# An antibody Fv on the helices of Legionella FliJ

The starting design is an antibody Fv that sits across a helical surface of its target, the flagellar protein FliJ from Legionella. Every structure and outcome here comes from computation, with nothing measured at the bench.

Target sequence: MNKTLIALMNKLSWQLNEVSQALQTITNEQANLQKTDAGLQKQLQKACATTTIIYPEQEISRLHFIMHKQQQSEHLKLEMKELEAQQAQLEERKIRLHTELKMLDRYQEKQQEKALANEISRQQNTIDEWVLQRKELA

Starting design: VH: QITLKESGPTLVKPTQTLTLTCTFSGFSRSDIYYTDSWIRQPPGKALEWLASIDFLGDTTNNPSLKSRLTVTKDTSKNQVVLTMTNMDPVDTATYYCARSIGRMLKSGTFQIWGQGTLVTVSS VL: DIQMTQSPSSLSTSVGDRVTITCRASQDIDYKLAWYQQKPGKAPKLLIYAAKFLESGVASRFSGSGSGTDFTFTISSLQPEDVATYFCQQSYDTPYTFGQGTKLEIK

Residues are numbered sequentially along each chain, without an antibody numbering scheme. Binder residues are marked VH or VL.

On one side of the site, VH Tyr33, Phe55 and Leu56 cover a largely nonpolar patch that includes target Val19, Ala22, Ile26 and Leu90, while VH Asp54 and Asp58 pair with target Arg93. On the other, VH Leu105, VL Tyr31 and VL Phe53 gather around target Leu78. Nearby, VL Asp30, Lys32 and Lys52 form salt bridges with target Lys81, Glu82 and Glu74, respectively.

Each mutant is built on the best design so far, called the parent, and compared with it.

## Position 31 in CDR-H1 and CDR-L1

The first change is VH Asp31Glu, at an aspartate that has no stable contact with the target. In its presence, predicted binding appears unaffected. The glutamate finds no partner either, although VH Phe55 picks up target Glu18 and VH Leu105 picks up target Glu82. Lengthening an acidic side chain probably matters little when it lies outside the interface. The starting design remains the parent.

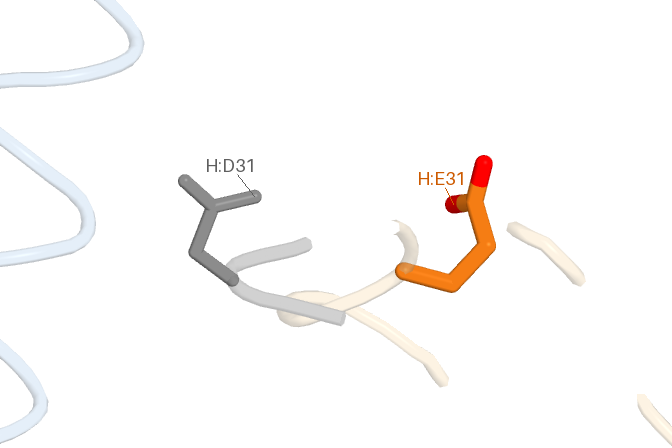
VH Asp31Glu, with the old binder laid onto the new pose, the old side chain gray and the new one orange; target residues are blue in close-ups, but none is near enough to draw here. Here and below, any dashes link polar atoms that lie close in one sampled model; the text follows the consensus of the predictions, so the two can differ.

VL Tyr31Val replaces a CDR-L1 ring that rests against target Leu78. Set against the parent, this mutant is predicted to bind worse. It has no reliable modelled placement on the target, so its contacts cannot be read. A plausible explanation is that valine, though nonpolar, is too short to reach the leucine.

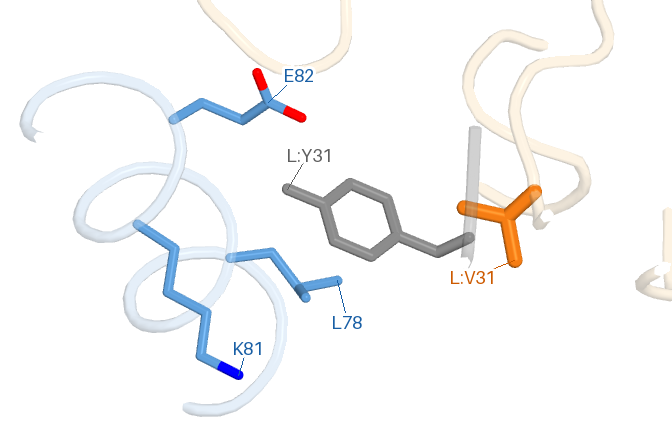
VL Tyr31Val, shown with target Leu78, Lys81 and Glu82.

VL Tyr31Asp exchanges the same ring on target Leu78 for a small acid. The modelled complex is likely looser than the parent's. Again the placement is too uncertain to interpret, but a short, charged side chain would be a poor cover for a leucine. The tyrosine stays.

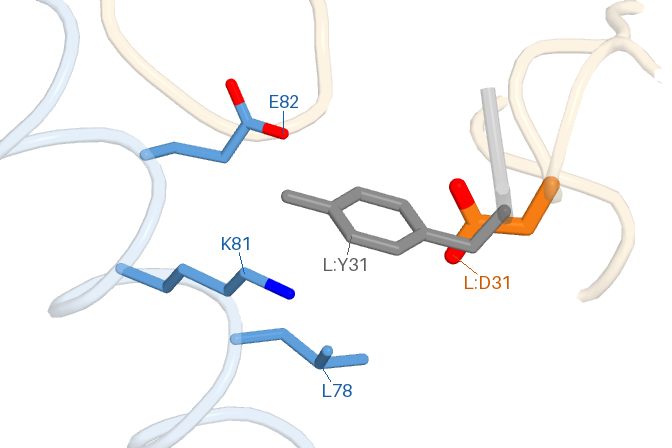
VL Tyr31Asp, shown with target Leu78, Lys81 and Glu82.

## CDR-H1 and CDR-H2 along the target's N-terminal stretch

VH Tyr33Leu changes a CDR-H1 residue that lies against target Ala22, Ile26 and Leu90. With leucine here, predicted binding appears enhanced, and this mutant becomes the parent. The leucine keeps target Ala22 and Ile26 but lets go of Leu90. Meanwhile VH Ile32 gains contact with target Gln21, and VH Phe55 with target Glu18. The smaller side chain may let the neighboring residues settle closer to the helix.

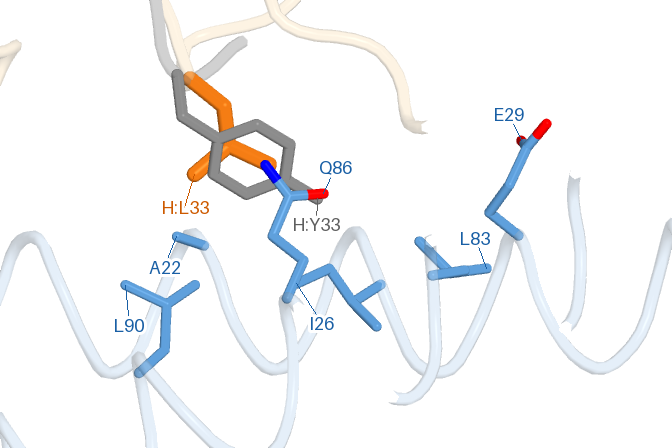
VH Tyr33Leu among target Ala22, Ile26, Glu29, Leu83, Gln86 and Leu90.

VH Ile32Arg + Gly57Glu alters two loops at once. The isoleucine in CDR-H1 touches target Gln21 and Ala22, while the glycine in CDR-H2 has no regular partner. The prediction puts this pair ahead of the parent, and both changes are carried forward. VH Arg32 forms a salt bridge with target Glu18 and both touches and hydrogen-bonds to target Gln21. VH Glu57 lies against target Trp14. Either the charge pairing or the added packing could be responsible, and this mutant alone cannot separate them.

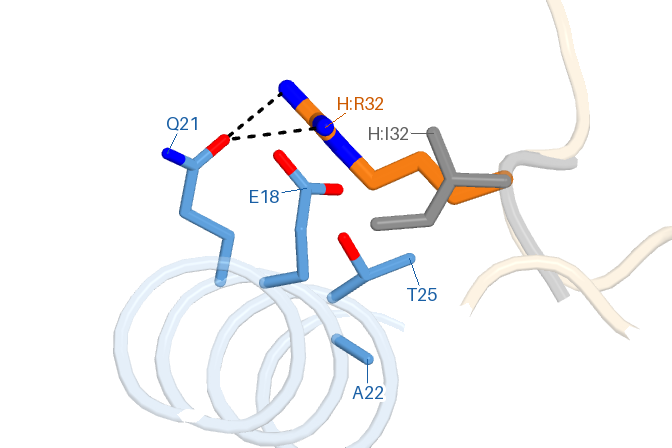
VH Ile32Arg, shown with target Glu18, Gln21, Ala22 and Thr25.

## CDR-H3 and its surroundings

VH Gly102Tyr + VL Tyr49Gln combines a change at a CDR-H3 glycine, which has no stable contact in this parent, with one at a framework tyrosine that hydrogen-bonds to target His75. The resulting complex is predicted to be about as tight as the parent's, and neither change is kept. VH Tyr102 only grazes target Gln86, and VL Gln49 holds on to nothing. VH Leu105 also loses target His75, and VL Tyr31 loses a hydrogen bond to target Glu82. These contacts may be dispensable, or the two changes may offset each other.

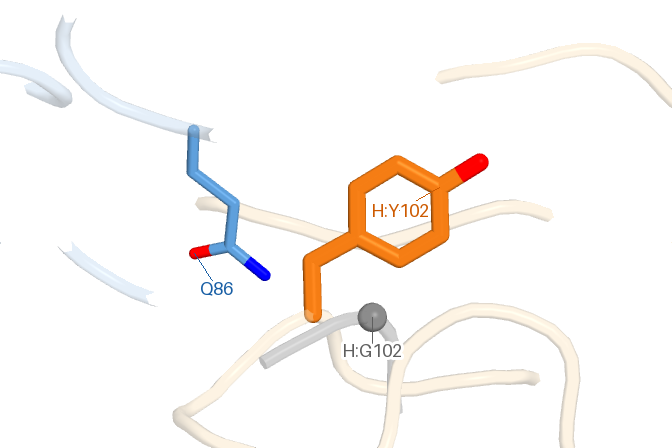
VH Gly102Tyr beside target Gln86.

VH Leu33Tyr restores the original ring where the leucine now only brushes target Ala22, Gln86 and Leu90. With the tyrosine back, computed binding appears unchanged. It rests on target Ala22 and Thr25 and hydrogen-bonds to the threonine. Leucine's earlier advantage therefore seems to depend on its surroundings, which now include VH Arg32 and Glu57. The parent keeps the leucine.

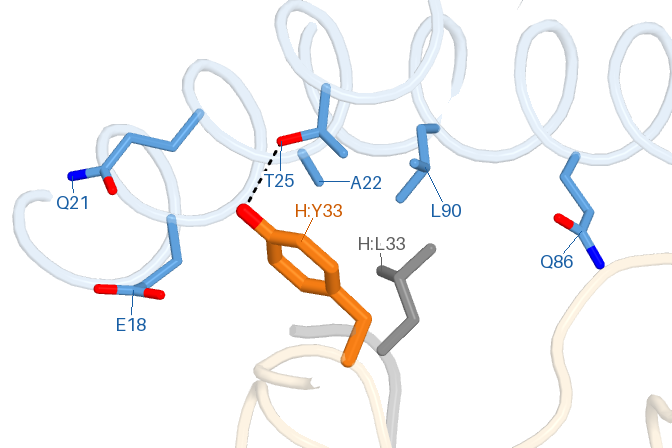
VH Leu33Tyr among target Glu18, Gln21, Ala22, Thr25, Gln86 and Leu90.

VH Leu105Arg puts a charge in place of the CDR-H3 leucine nestled against target His75, Leu78 and Glu79. Relative to the parent, predicted binding is far worse. The arginine leaves all three and lies against target Glu82. The light chain suffers too: VL Lys32 loses its salt bridge to target Glu82, VL Tyr49 its hydrogen bond to target His75, and VL Phe53 its contact with target Leu78. The leucine probably serves as a nonpolar anchor that keeps its neighbors seated, so nearby acids on the target are not enough to make arginine a good fit.

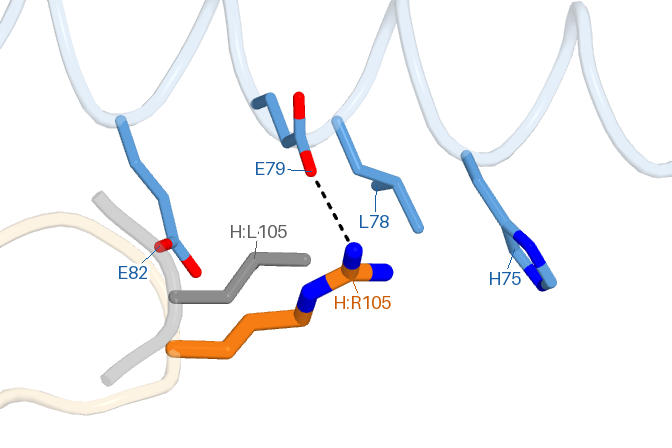
VH Leu105Arg, shown with target His75, Leu78, Glu79 and Glu82.

Next door, VH Met104Asp replaces a methionine that touches target Glu29 and Glu79. The modelled complex is likely no different in strength from the parent's. The aspartate ends up near target Glu79, where like charges should repel, so the contacts do not explain the tolerance. Methionine is retained.

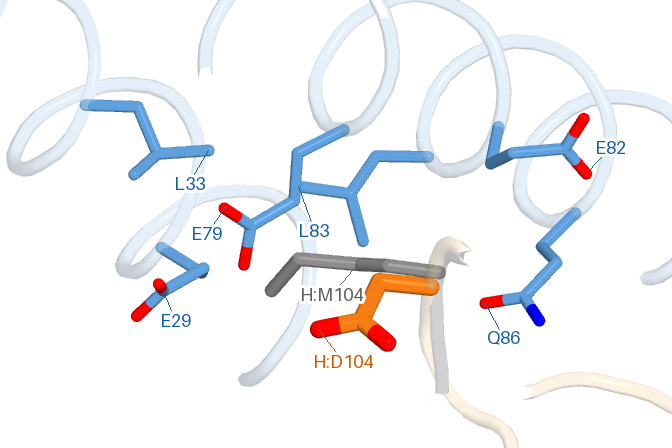
VH Met104Asp among target Glu29, Leu33, Glu79, Glu82, Leu83 and Gln86.

## CDR-H1 opposite target Glu18

VH Arg32Ile takes away the arginine that pairs with target Glu18 and hydrogen-bonds to target Gln21, leaving VH Glu57 in place. With this reversal, predicted binding appears unaffected. The isoleucine returns to target Gln21 and Ala22. Since the salt bridge can go at no clear cost, the earlier double change probably owes more to VH Glu57. The parent continues with arginine.

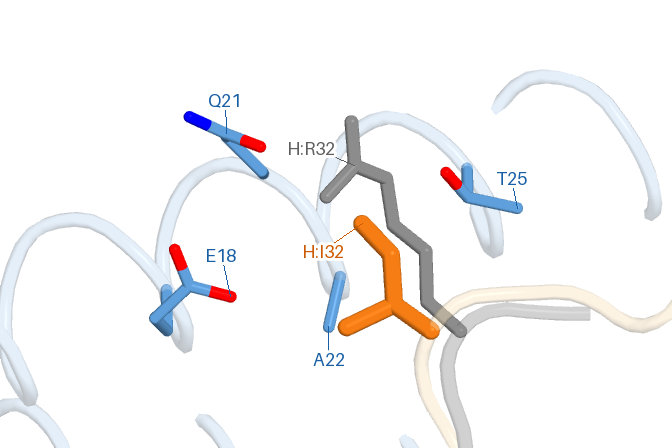
VH Arg32Ile, shown with target Glu18, Gln21, Ala22 and Thr25.

## The VL rings around target Leu78

VL Phe53Tyr adds a hydroxyl to the CDR-L2 ring that lies on target His75 and Leu78. Mutant and parent come out level in the prediction, so phenylalanine stays. The tyrosine keeps both contacts, though VH Leu105 slips off target His75. The shared ring presumably does the work, with the hydroxyl adding little.

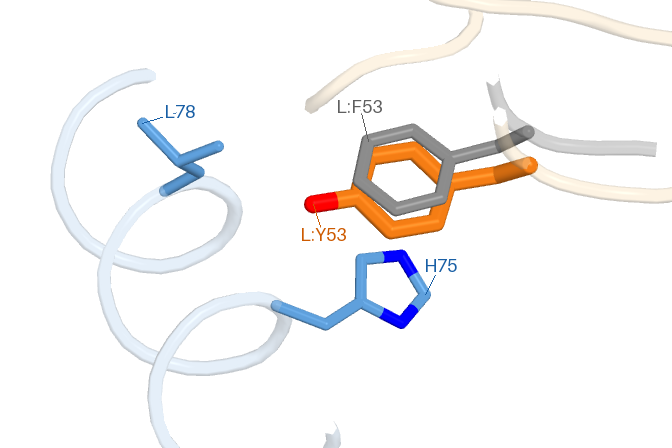
VL Phe53Tyr beside target His75 and Leu78.

VL Tyr31Glu replaces a tyrosine that, in this parent, both covers target Leu78 and hydrogen-bonds to target Glu82. The complex is expected to be looser than the parent's. The glutamate makes no lasting contact, and VL Tyr49 loses its hydrogen bond to target His75. Valine, aspartate and glutamate all fall short here, which points to loss of the large ring as the common cause, more than to charge alone.

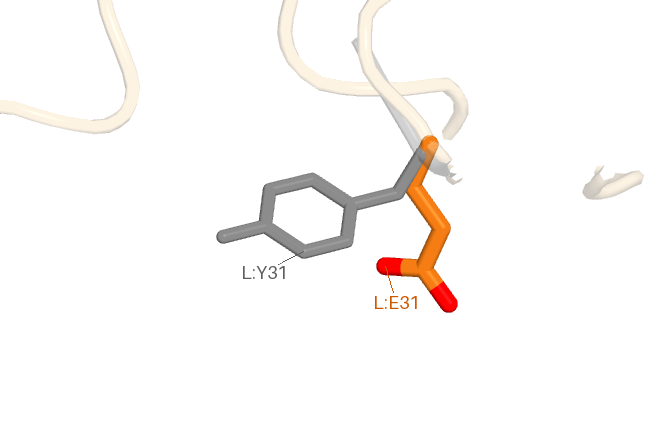
VL Tyr31Glu, with the old binder laid onto the new pose and no target residue near enough to draw.

## Side chains of CDR-H2 and CDR-H3

VH Phe55Leu swaps the CDR-H2 ring on target Glu18 and Ala22 for a branched side chain. In its presence, predicted binding appears greatly diminished. The leucine only skims target Trp14 and Glu18. VH Asp54 gains a salt bridge to target Arg93 and VH Leu56 leans on the same arginine, without making up the loss. Alanine's small side chain leaves room on a helix surface, and a broad ring probably fills that room better than leucine can.

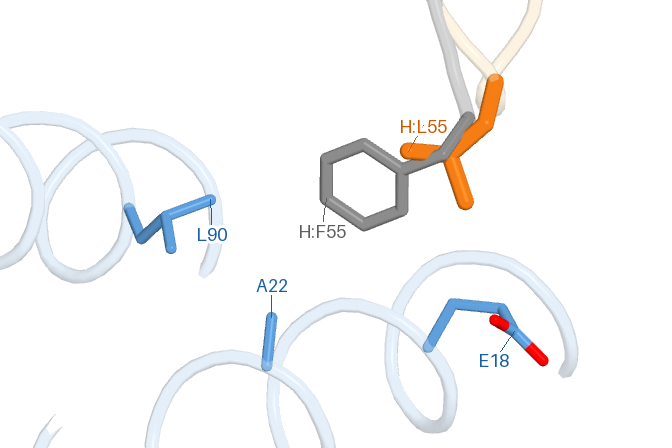
VH Phe55Leu, shown with target Glu18, Ala22 and Leu90.

VH Met104His puts a polar ring in place of the methionine touching target Glu29 and Glu79. Compared with the parent, computed binding is equivalent, and the change is not kept. The histidine lies against target Glu82 and Leu83 and hydrogen-bonds to target Gln86. With methionine, aspartate and histidine faring alike, this position seems to ask little of its side chain.

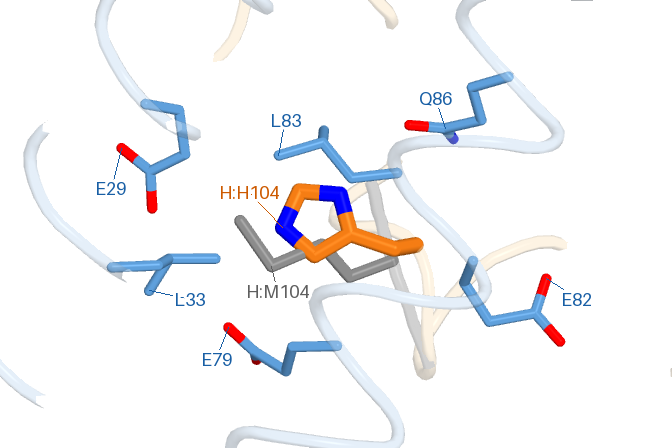
VH Met104His among target Glu29, Leu33, Glu79, Glu82, Leu83 and Gln86.

VH Leu56Gln changes a CDR-H2 leucine that rests on target Gln15, Glu18 and Val19, with a backbone hydrogen bond to Gln15. The modelled complex is likely far looser than the parent's. Yet the glutamine keeps that bond, adds another to the backbone of target Gln15, and touches target Gln15, Val19 and Arg93. VH Asp54 also gains a salt bridge to target Arg93. The contacts alone do not account for so large a drop. One possibility is that burying a polar amide against valine costs more than the new bonds repay.

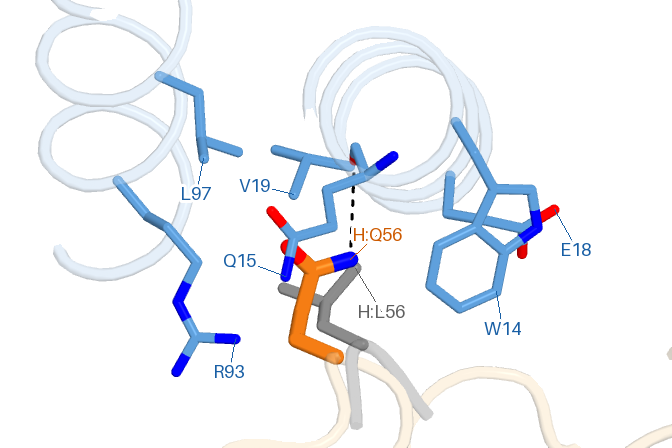
VH Leu56Gln among target Trp14, Gln15, Glu18, Val19, Arg93 and Leu97.

VH Gly102His adds a side chain to the CDR-H3 glycine, which still has no stable partner in the parent. With histidine here, predicted binding appears enhanced, and the change is kept. VH His102 makes a backbone hydrogen bond to target Gln86, and VL Tyr49 now packs against target His75. VH Phe55 loses target Glu18, and VH Leu56 stops packing against target Gln15. Glycine makes the same backbone bond in the starting design, so histidine may steady a loop shape that favors it. Tyrosine brings no such gain, but it appears only alongside a second change.

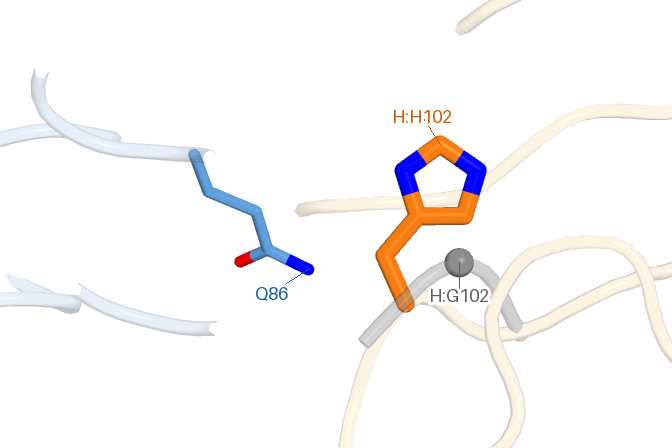
VH Gly102His beside target Gln86.

## The whole interface

The best design of the series is VH Ile32Arg + Tyr33Leu + Gly57Glu + Gly102His, with VL unchanged. It is predicted to bind far better than the starting design, and its interface is modelled with confidence.

Final design: VH: QITLKESGPTLVKPTQTLTLTCTFSGFSRSDRLYTDSWIRQPPGKALEWLASIDFLEDTTNNPSLKSRLTVTKDTSKNQVVLTMTNMDPVDTATYYCARSIHRMLKSGTFQIWGQGTLVTVSS VL: DIQMTQSPSSLSTSVGDRVTITCRASQDIDYKLAWYQQKPGKAPKLLIYAAKFLESGVASRFSGSGSGTDFTFTISSLQPEDVATYFCQQSYDTPYTFGQGTKLEIK

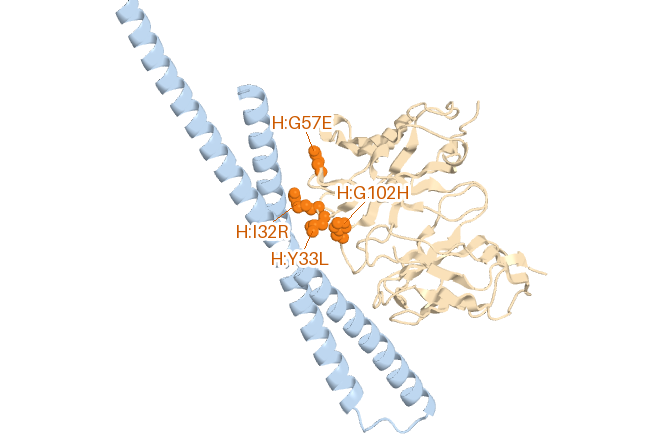
The whole final complex, with the target pale blue, the binder pale orange and the side chains that differ from the start as orange spheres.

Against this target, the predictions favor well-fitted nonpolar side chains on two patches. Around target Val19 and Ala22, they call for an aromatic ring at VH 55 and leucine at VH 56. Around target His75 and Leu78, they call for leucine at VH 105 and tyrosine at VL 31.

Beyond those anchors, they favor histidine at VH 102 near target Gln86, and probably glutamate at VH 57, which in the final model rests on target Trp14 and pairs with target Lys11. Leucine at VH 33 helps in the starting context, though tyrosine later does as well. VH 32 accepts arginine or isoleucine, VL 53 accepts phenylalanine or tyrosine, and VH 104 tolerates quite different chemistries.

The changes to avoid are those that shrink the rings at VH 55 and VL 31 or put polar or charged groups at VH 56 and VH 105. In these predictions, extra hydrogen bonds and salt bridges do not make up for a lost nonpolar anchor.